# Fitting a minibinder to a Citrobacter Hpt domain

How can a small protein grip a helix whose greasy side chains lie among charged ones? It has to cover the hydrocarbon while leaving each charge access to water or a partner. That was the problem posed by this site on an Hpt domain-containing protein from Citrobacter.

Target sequence: MPASANNLQHTLPVLDEIDAARAAYEYEKIKRLAHQLKSSCASMGMRSASRMCAALEQQPLADFSLREEVQLSLTEVEMWLAKENLSRLAEAEHQK

Starting 64-residue minibinder: MTEKELKKEFEEALEIAKSRIETMKNENGGVFSPKIQKRVDKVYDNLRKAYERKLEKIKKEKKQ

Structure prediction before any mutation:
Amino acid sequence: MPASANNLQHTLPVLDEIDAARAAYEYEKIKRLAHQLKSSCASMGMRSASRMCAALEQQPLADFSLREEVQLSLTEVEMWLAKENLSRLAEAEHQK
Amino acid sequence: MTEKELKKEFEEALEIAKSRIETMKNENGGVFSPKIQKRVDKVYDNLRKAYERKLEKIKKEKKQ
């Protein structure tokens, strides 16, 4: 598996954990997870996602604008798409 | 913030979602897998819920 695929594999569970922690209003957990995710996003060159993680780190229970809410949700779709595409490349390699 | 201003924010956020999802779809062969489609549907659902929550808050504050 490429380094990018391995990084995504470890990053995606953190996204699910952040979603759960936000719903439960777990301030310190959101901050810790956002810090972790910020580093991973920066490593993958996902600037928009890294900025959103930095914002969550500073204000974990922030009342995001509707624009900010949609940008976070779209980032999650983008990461899942990236994982699917890397999985397809790995499967194609096995069939050669 | 007024209800009219919030509705405008919602419409703008919807356009961002539609535009970016269309771009992602085109870059991904023109079709999403069922798993990705579910996540796309959640984008719209989460946005609608956020809008309704903010709208309810505005209406409560006006009644006071």

The binder's two helices and connecting loop lay along a target surface running roughly from Leu66 to Asn85. A script chose the swaps, each time editing the baseline, the best design so far. All structures and outcomes here were predictions, with no experiments behind them.

## Trial 1: Asn46Asp, Arg53Lys

The binder's second helix received aspartate in place of Asn46, which grazed target Ser73, and lysine in place of Arg53, which had no lasting partner.

The pair came out ahead in the prediction and became the baseline. Lys53 hydrogen-bonded to target Tyr25, while Asp46 made no consistent contact. Neither swap could be credited alone.

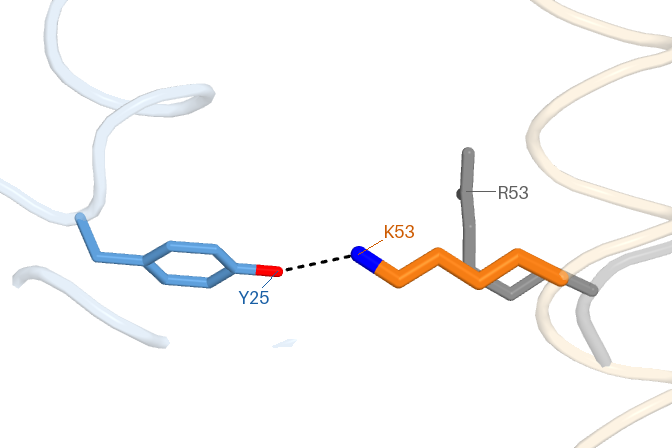
Lysine in place of Arg53 near target Tyr25, with the old side chain gray, the new one orange and target residues blue. The close-ups each come from a single predicted structure, whose polar contacts are dashed; a bond that most other predictions lack is treated as absent in the text.

## Trial 2: Ala13Pro, Ile16Pro, Lys53Gln

Prolines went in place of first-helix Ala13 and Ile16, which together touched target Leu66, Arg67 and Val70, and glutamine in place of Lys53, the partner of target Tyr25.

The variant scored below the baseline. Of those contacts, only Pro13 against target Val70 survived. Proline lacks a backbone amide hydrogen, so the helix may have suffered.

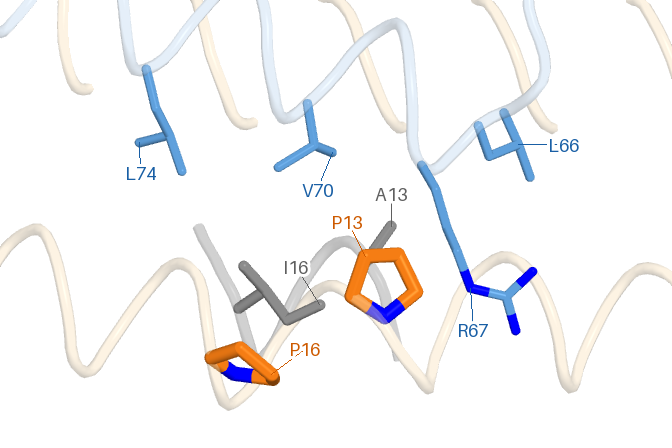
Prolines in place of Ala13 and Ile16, near target Leu66, Arg67, Val70 and Leu74.

## Trial 3: Glu9Trp, Ile36Ala

This trial put tryptophan in place of first-helix Glu9, which rested on target Leu66, and alanine in place of second-helix Ile36, which nestled against target Trp80, Leu81 and Glu84.

The calculation strongly disfavored it. The binder shifted, bringing Trp9 to target Ala82 and Leu86. Lost bulk at position 36, a large new ring, or both may have displaced it.

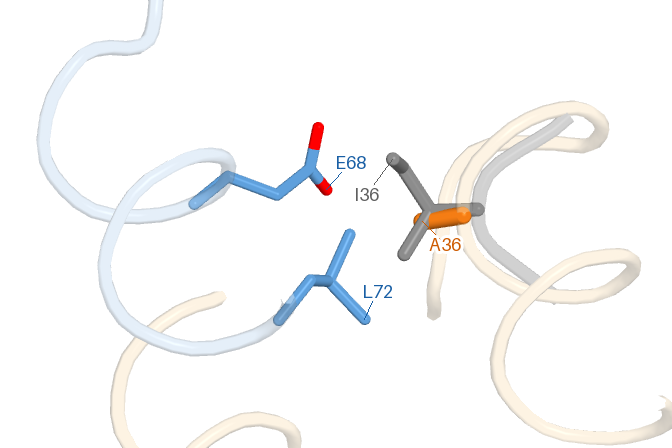
Alanine in place of Ile36 near target Glu68 and Leu72, with the old binder laid onto the new pose.

## Trial 4: Glu12Met, Ala13Val

The first helix took methionine in place of the unengaged Glu12 and valine in place of Ala13, which sat against target Leu66 and Val70.

The prediction hardly moved, and the baseline stayed. Val13 added target Arg67, which Met12 also brushed, but binder Ile16 lost it, suggesting an even exchange.

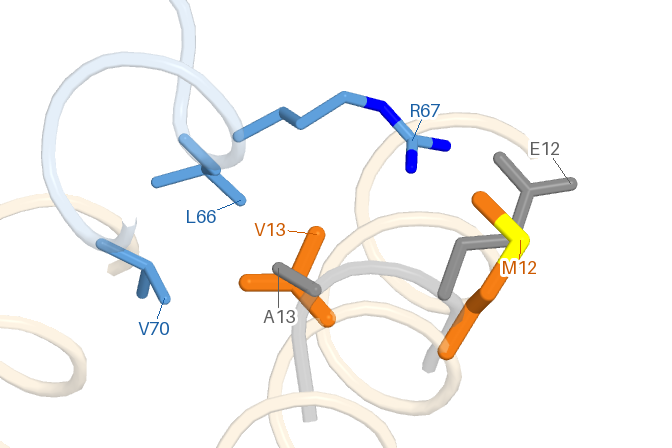
Valine in place of Ala13 and methionine in place of Glu12, near target Leu66, Arg67 and Val70.

## Trial 5: Ala17Phe, Arg20Ser, Ile36Leu

Phenylalanine went in place of first-helix Ala17, which skimmed target Val70 and Leu74, and serine in place of Arg20, which salt-bridged target Glu78. Leucine went in place of Ile36, beside target Trp80, Leu81 and Glu84.

This scored about level and was not kept. Phe17 covered target Val70 and Leu74, perhaps offsetting the lost bridge and Leu36's retreat to target Leu81 alone.

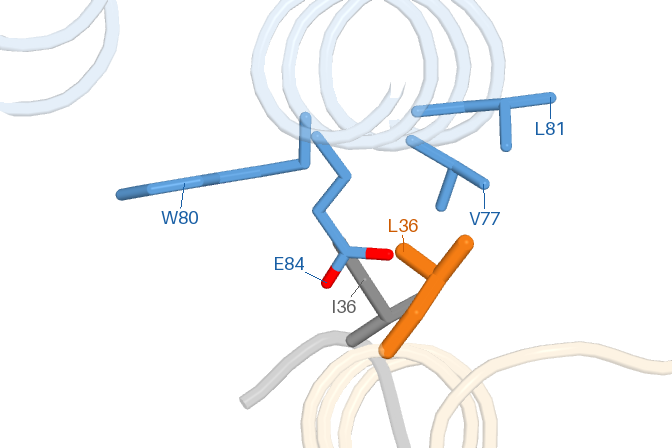
Leucine in place of Ile36, near target Val77, Trp80, Leu81 and Glu84.

## Trial 6: Ala50Gly, Lys53Ala

Next came glycine in place of second-helix Ala50, which brushed target Leu66, and alanine in place of Lys53, bonded to target Tyr25.

The calculation had no clear preference, so the baseline stood. Gly50 kept its glancing contact, while the hydrogen bond vanished, implying that it contributed little.

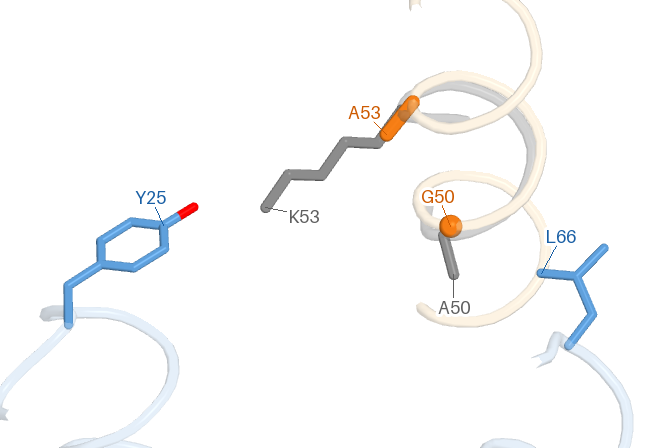
Glycine in place of Ala50 and alanine in place of Lys53, near target Tyr25 and Leu66.

## Trial 7: Arg20Tyr, Ser33His, Leu47Met

The swaps were tyrosine in place of Arg20, paired with target Glu78; histidine in place of loop residue Ser33, bonded to target Glu84; and methionine in place of second-helix Leu47, against target Leu66 and Val70.

A near tie in the prediction left the baseline unchanged. Tyr20 hydrogen-bonded to target Glu78, His33 met target Arg88, and Met47 kept target Val70. Gains and losses plausibly balanced.

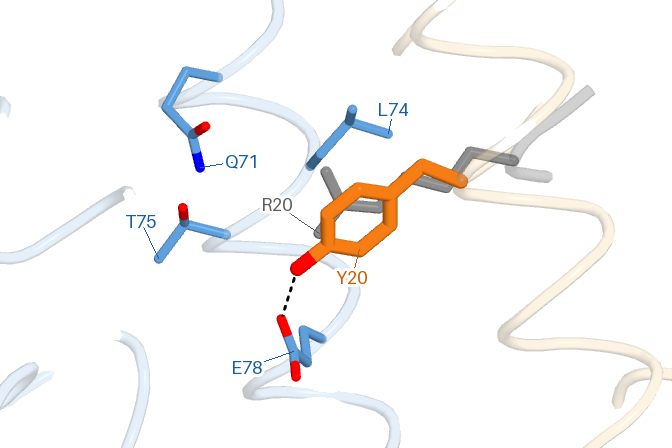
Tyrosine in place of Arg20, near target Gln71, Leu74, Thr75 and Glu78.

## Trial 8: Arg39Gln, Lys53His

The second helix received glutamine in place of Arg39, which bridged to target Asp16 and leaned on target Trp80, and histidine in place of Lys53, bonded to target Tyr25.

The pair was predicted to diminish binding. Gln39 still touched the tryptophan, but both polar links disappeared. Because trial 6 had tolerated losing Lys53, the missing salt bridge seemed the likelier cause.

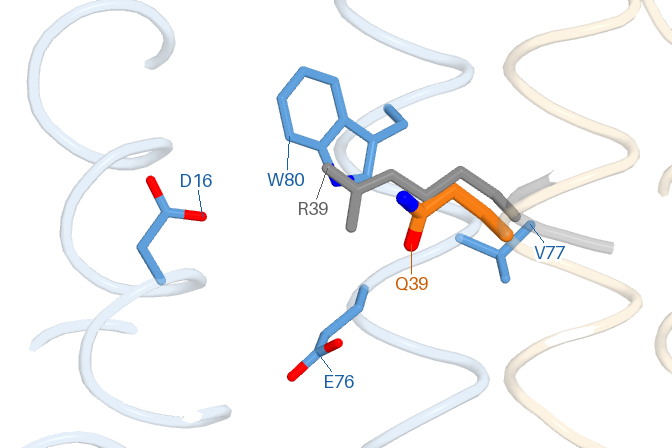
Glutamine in place of Arg39, near target Asp16, Glu76, Val77 and Trp80.

## Trial 9: Ala13Gly, Arg20Glu, Met24Leu

The first helix took glycine in place of Ala13, beside target Leu66 and Val70; glutamate in place of Arg20, paired with target Glu78; and leucine in place of Met24, against target Val77 and Glu78.

The variant came out behind in the prediction. Gly13 merely grazed target Val70, Glu20 kept only target Leu74, and Leu24 met target Glu78 and Leu81. Repulsion between glutamates and glycine's flexibility may both have contributed.

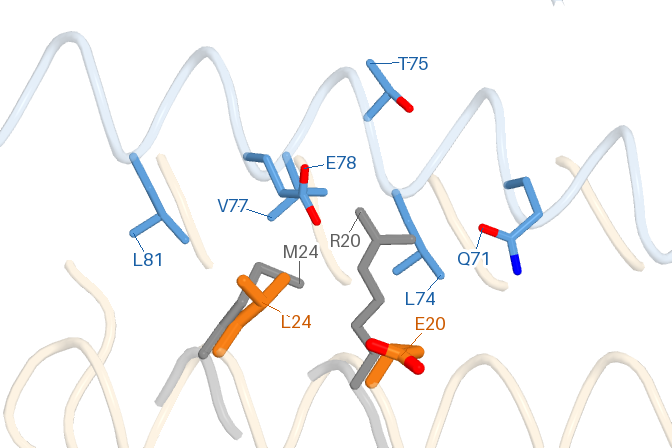
Leucine in place of Met24 and glutamate in place of Arg20, near target Leu74, Val77, Glu78 and Leu81.

## Trial 10: Leu6Trp, Ile16Val, Val43Tyr

Across both helices, tryptophan went in place of Leu6, valine in place of Ile16 and tyrosine in place of Val43. The originals touched target Leu66, Arg67 and Ser73, respectively.

This scored far below the baseline. The binder could not be placed reliably, leaving no contacts to interpret, though the two large rings may have crowded the interface.

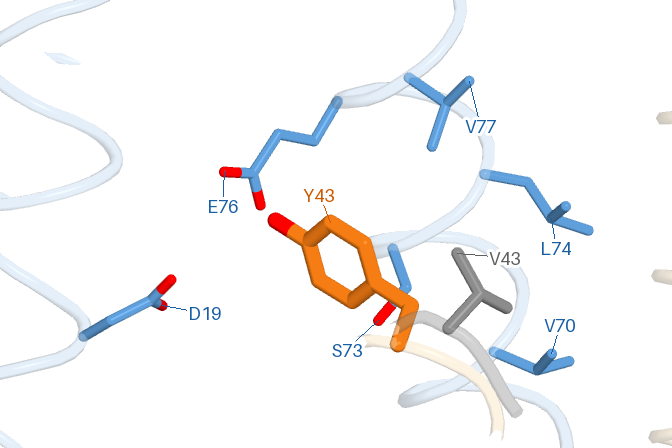
Tyrosine in place of Val43, laid onto the earlier pose near target Val70, Ser73, Leu74 and Val77.

## Trial 11: Phe10Tyr, Ile36Thr, Lys54Ile

Tyrosine went in place of first-helix Phe10, on target Leu66, and threonine in place of Ile36, on target Trp80, Leu81 and Glu84. Isoleucine went in place of second-helix Lys54, which salt-bridged target Asp63 and hydrogen-bonded to the target's Phe64 backbone.

The combination was predicted to destabilize the complex. Tyr10 and Ile54 touched target Leu66, and Thr36 hydrogen-bonded to target Glu84. Losing Ile36's packing and Lys54's polar links probably outweighed that bond.

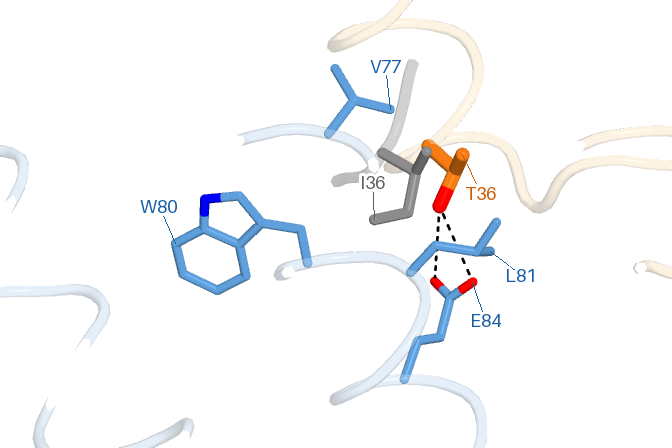
Threonine in place of Ile36, near target Val77, Trp80, Leu81 and Glu84.

## Trial 12: Glu12Asp, Phe32Leu, Lys54Glu

This trial put aspartate in place of the unengaged Glu12; leucine in place of loop residue Phe32, which skimmed target Leu81; and glutamate in place of Lys54, paired with target Asp63.

The calculation disfavored it. Asp12 bridged to target Arg67 and Leu32 settled on target Leu81, but Glu54 held nothing, plausibly repelled by target Asp63.

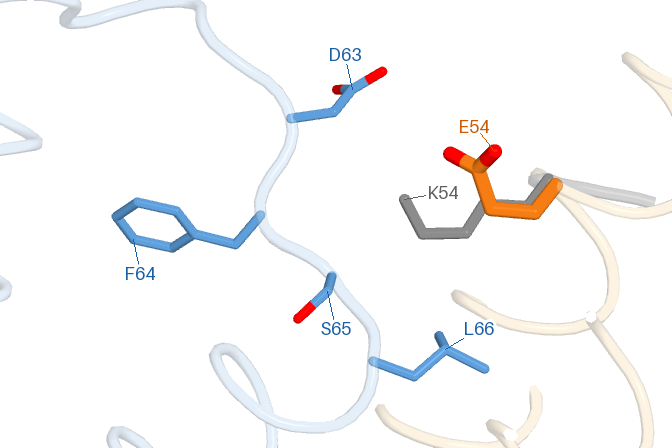
Glutamate in place of Lys54, near target Asp63, Phe64, Ser65 and Leu66.

## Trial 13: Leu6Met, Leu47Arg, Tyr51Lys

Three binder residues touching target Leu66 changed: methionine in place of Leu6, arginine in place of Leu47 and lysine in place of Tyr51.

The variant came out far behind in the prediction, with no trustworthy docked arrangement. Pressing two charges against a hydrophobic patch was a likely cause, since charged groups resist giving up their water.

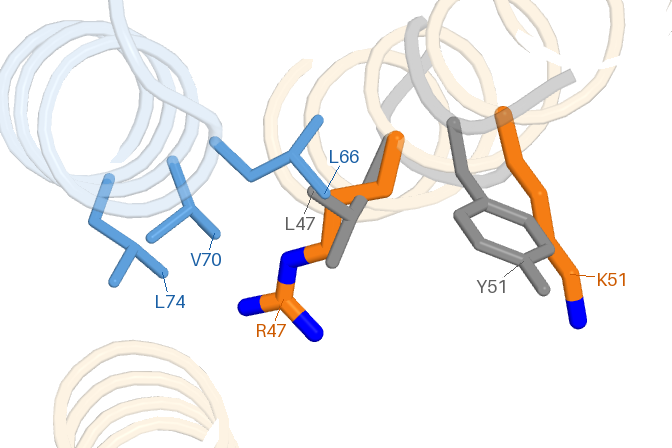
Arginine in place of Leu47 and lysine in place of Tyr51, laid onto the earlier pose near target Leu66, Val70 and Leu74.

## Trial 14: Leu6Ile, Tyr51Met, Lys53Phe

Isoleucine went in place of Leu6 and methionine in place of Tyr51, both neighbors of target Leu66, with phenylalanine in place of Lys53, bonded to target Tyr25.

The result scored below the baseline. Met51 and Phe53 still reached those partners, but Ile6 only grazed target Leu66 and binder Phe10 left it. Looser packing there may have been responsible.

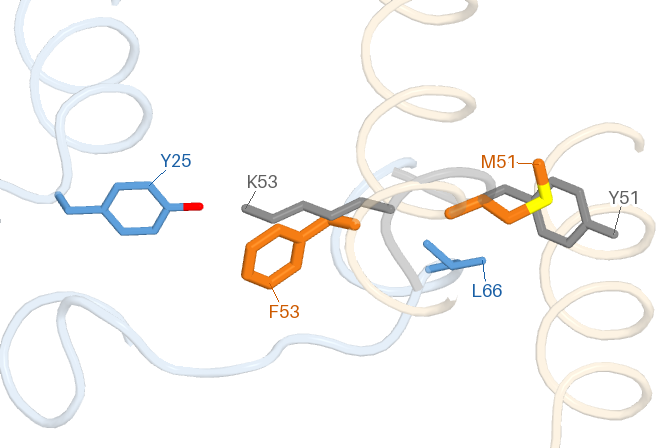
Methionine in place of Tyr51 and phenylalanine in place of Lys53, near target Tyr25 and Leu66.

## Trial 15: Ala13Gln, Lys42Asn, Arg48Tyr

Glutamine went in place of Ala13, beside target Leu66 and Val70. The second helix took asparagine in place of Lys42, which brushed target Asp19, and tyrosine in place of the unengaged Arg48.

The calculation favored this set, making it the baseline. Gln13 lay against target Leu66 and Arg67, while Asn42 and Tyr48 had no lasting partners. Packing elsewhere was both gained and lost, so the contacts offered no clear explanation.

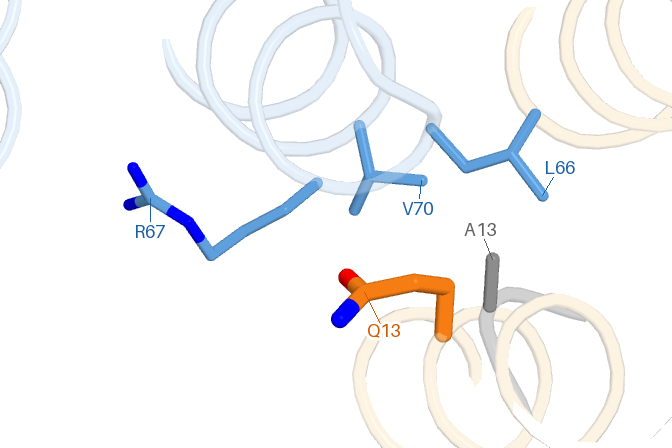
Glutamine in place of Ala13, near target Leu66, Arg67 and Val70.

## Trial 16: Gln13Ile, Ile36Thr

The swaps were isoleucine in place of Gln13, on target Leu66 and Arg67, and threonine in place of Ile36, on target Trp80, Leu81 and Glu84.

They were predicted to diminish binding sharply. Ile13 added target Val70, while Thr36 kept target Leu81 and bonded to target Glu84 but lost the tryptophan. That loss echoed trial 11 and may have mattered, though the contacts did not explain so large a drop.

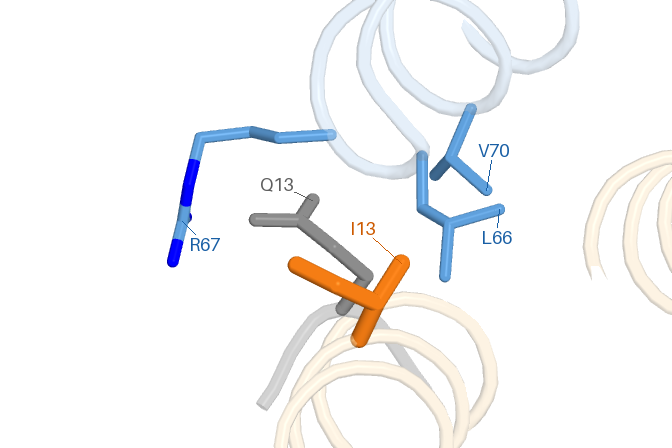
Isoleucine in place of Gln13, near target Leu66, Arg67 and Val70.

## Trial 17: Gln13Lys, Met24Val, Val40Ile

Lysine went in place of Gln13, on target Leu66 and Arg67; valine in place of Met24, on target Leu74 and Glu78; and isoleucine in place of second-helix Val40, which grazed target Val77.

The variant scored far below the baseline, and its position on the target was uncertain. Repulsion from target Arg67 or poorly fitting branched side chains were possible causes.

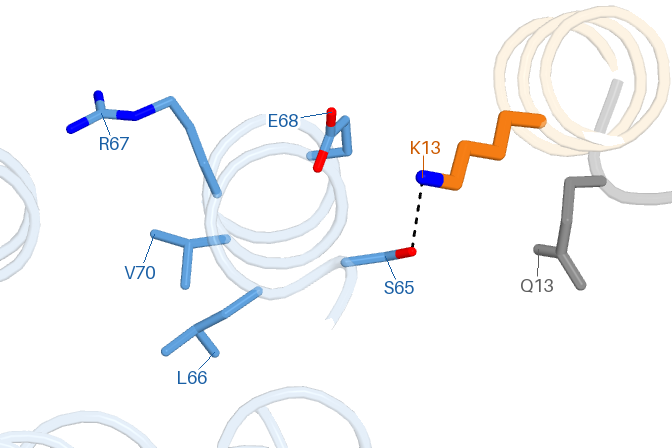
Lysine in place of Gln13, near target Leu66, Arg67, Glu68 and Val70.

## The resulting design

The best design came from trial 15 and scored far above the start, carrying Asp46 and Lys53 from trial 1 along with Gln13, Asn42 and Tyr48. Its interface was predicted with confidence.

Final sequence: MTEKELKKEFEEQLEIAKSRIETMKNENGGVFSPKIQKRVDNVYDDLYKAYEKKLEKIKKEKKQ

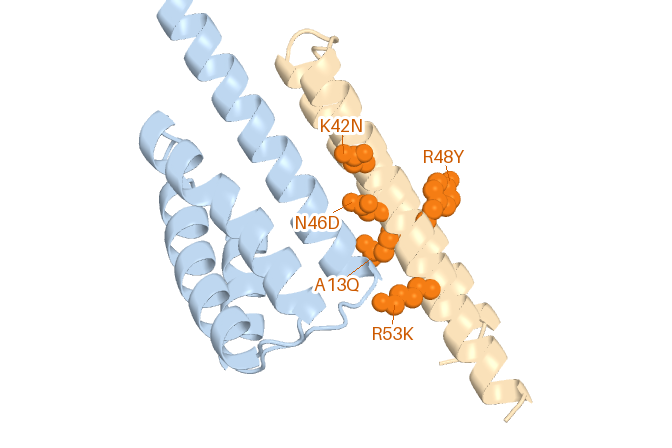
The final complex, with the target pale blue, the binder pale orange and side chains that differ from the start as orange spheres.

## What this target wants from a binder

Since swaps always came in groups, these preferences were inferred. The predictions favored hydrophobic cover for target Leu66 and Val70, supplied by binder Leu6, Leu47 and Tyr51, with neutral Gln13 alongside. At target Trp80 and Leu81, they favored a substantial aliphatic side chain at binder position 36: isoleucine served and leucine was tolerated, whereas every variant with alanine or threonine fell behind.

Around that packing, the predictions favored positive charges at binder positions 54 and 39, paired in the final design with target Asp63 and Glu76, respectively. Binder position 20 tolerated serine or tyrosine, and Lys53's hydrogen bond appeared dispensable.

The calculation argued against acids at binder positions 20 and 54, positive charges at 13, 47 and 51, prolines within the first helix, and bulky rings at 6 and 43.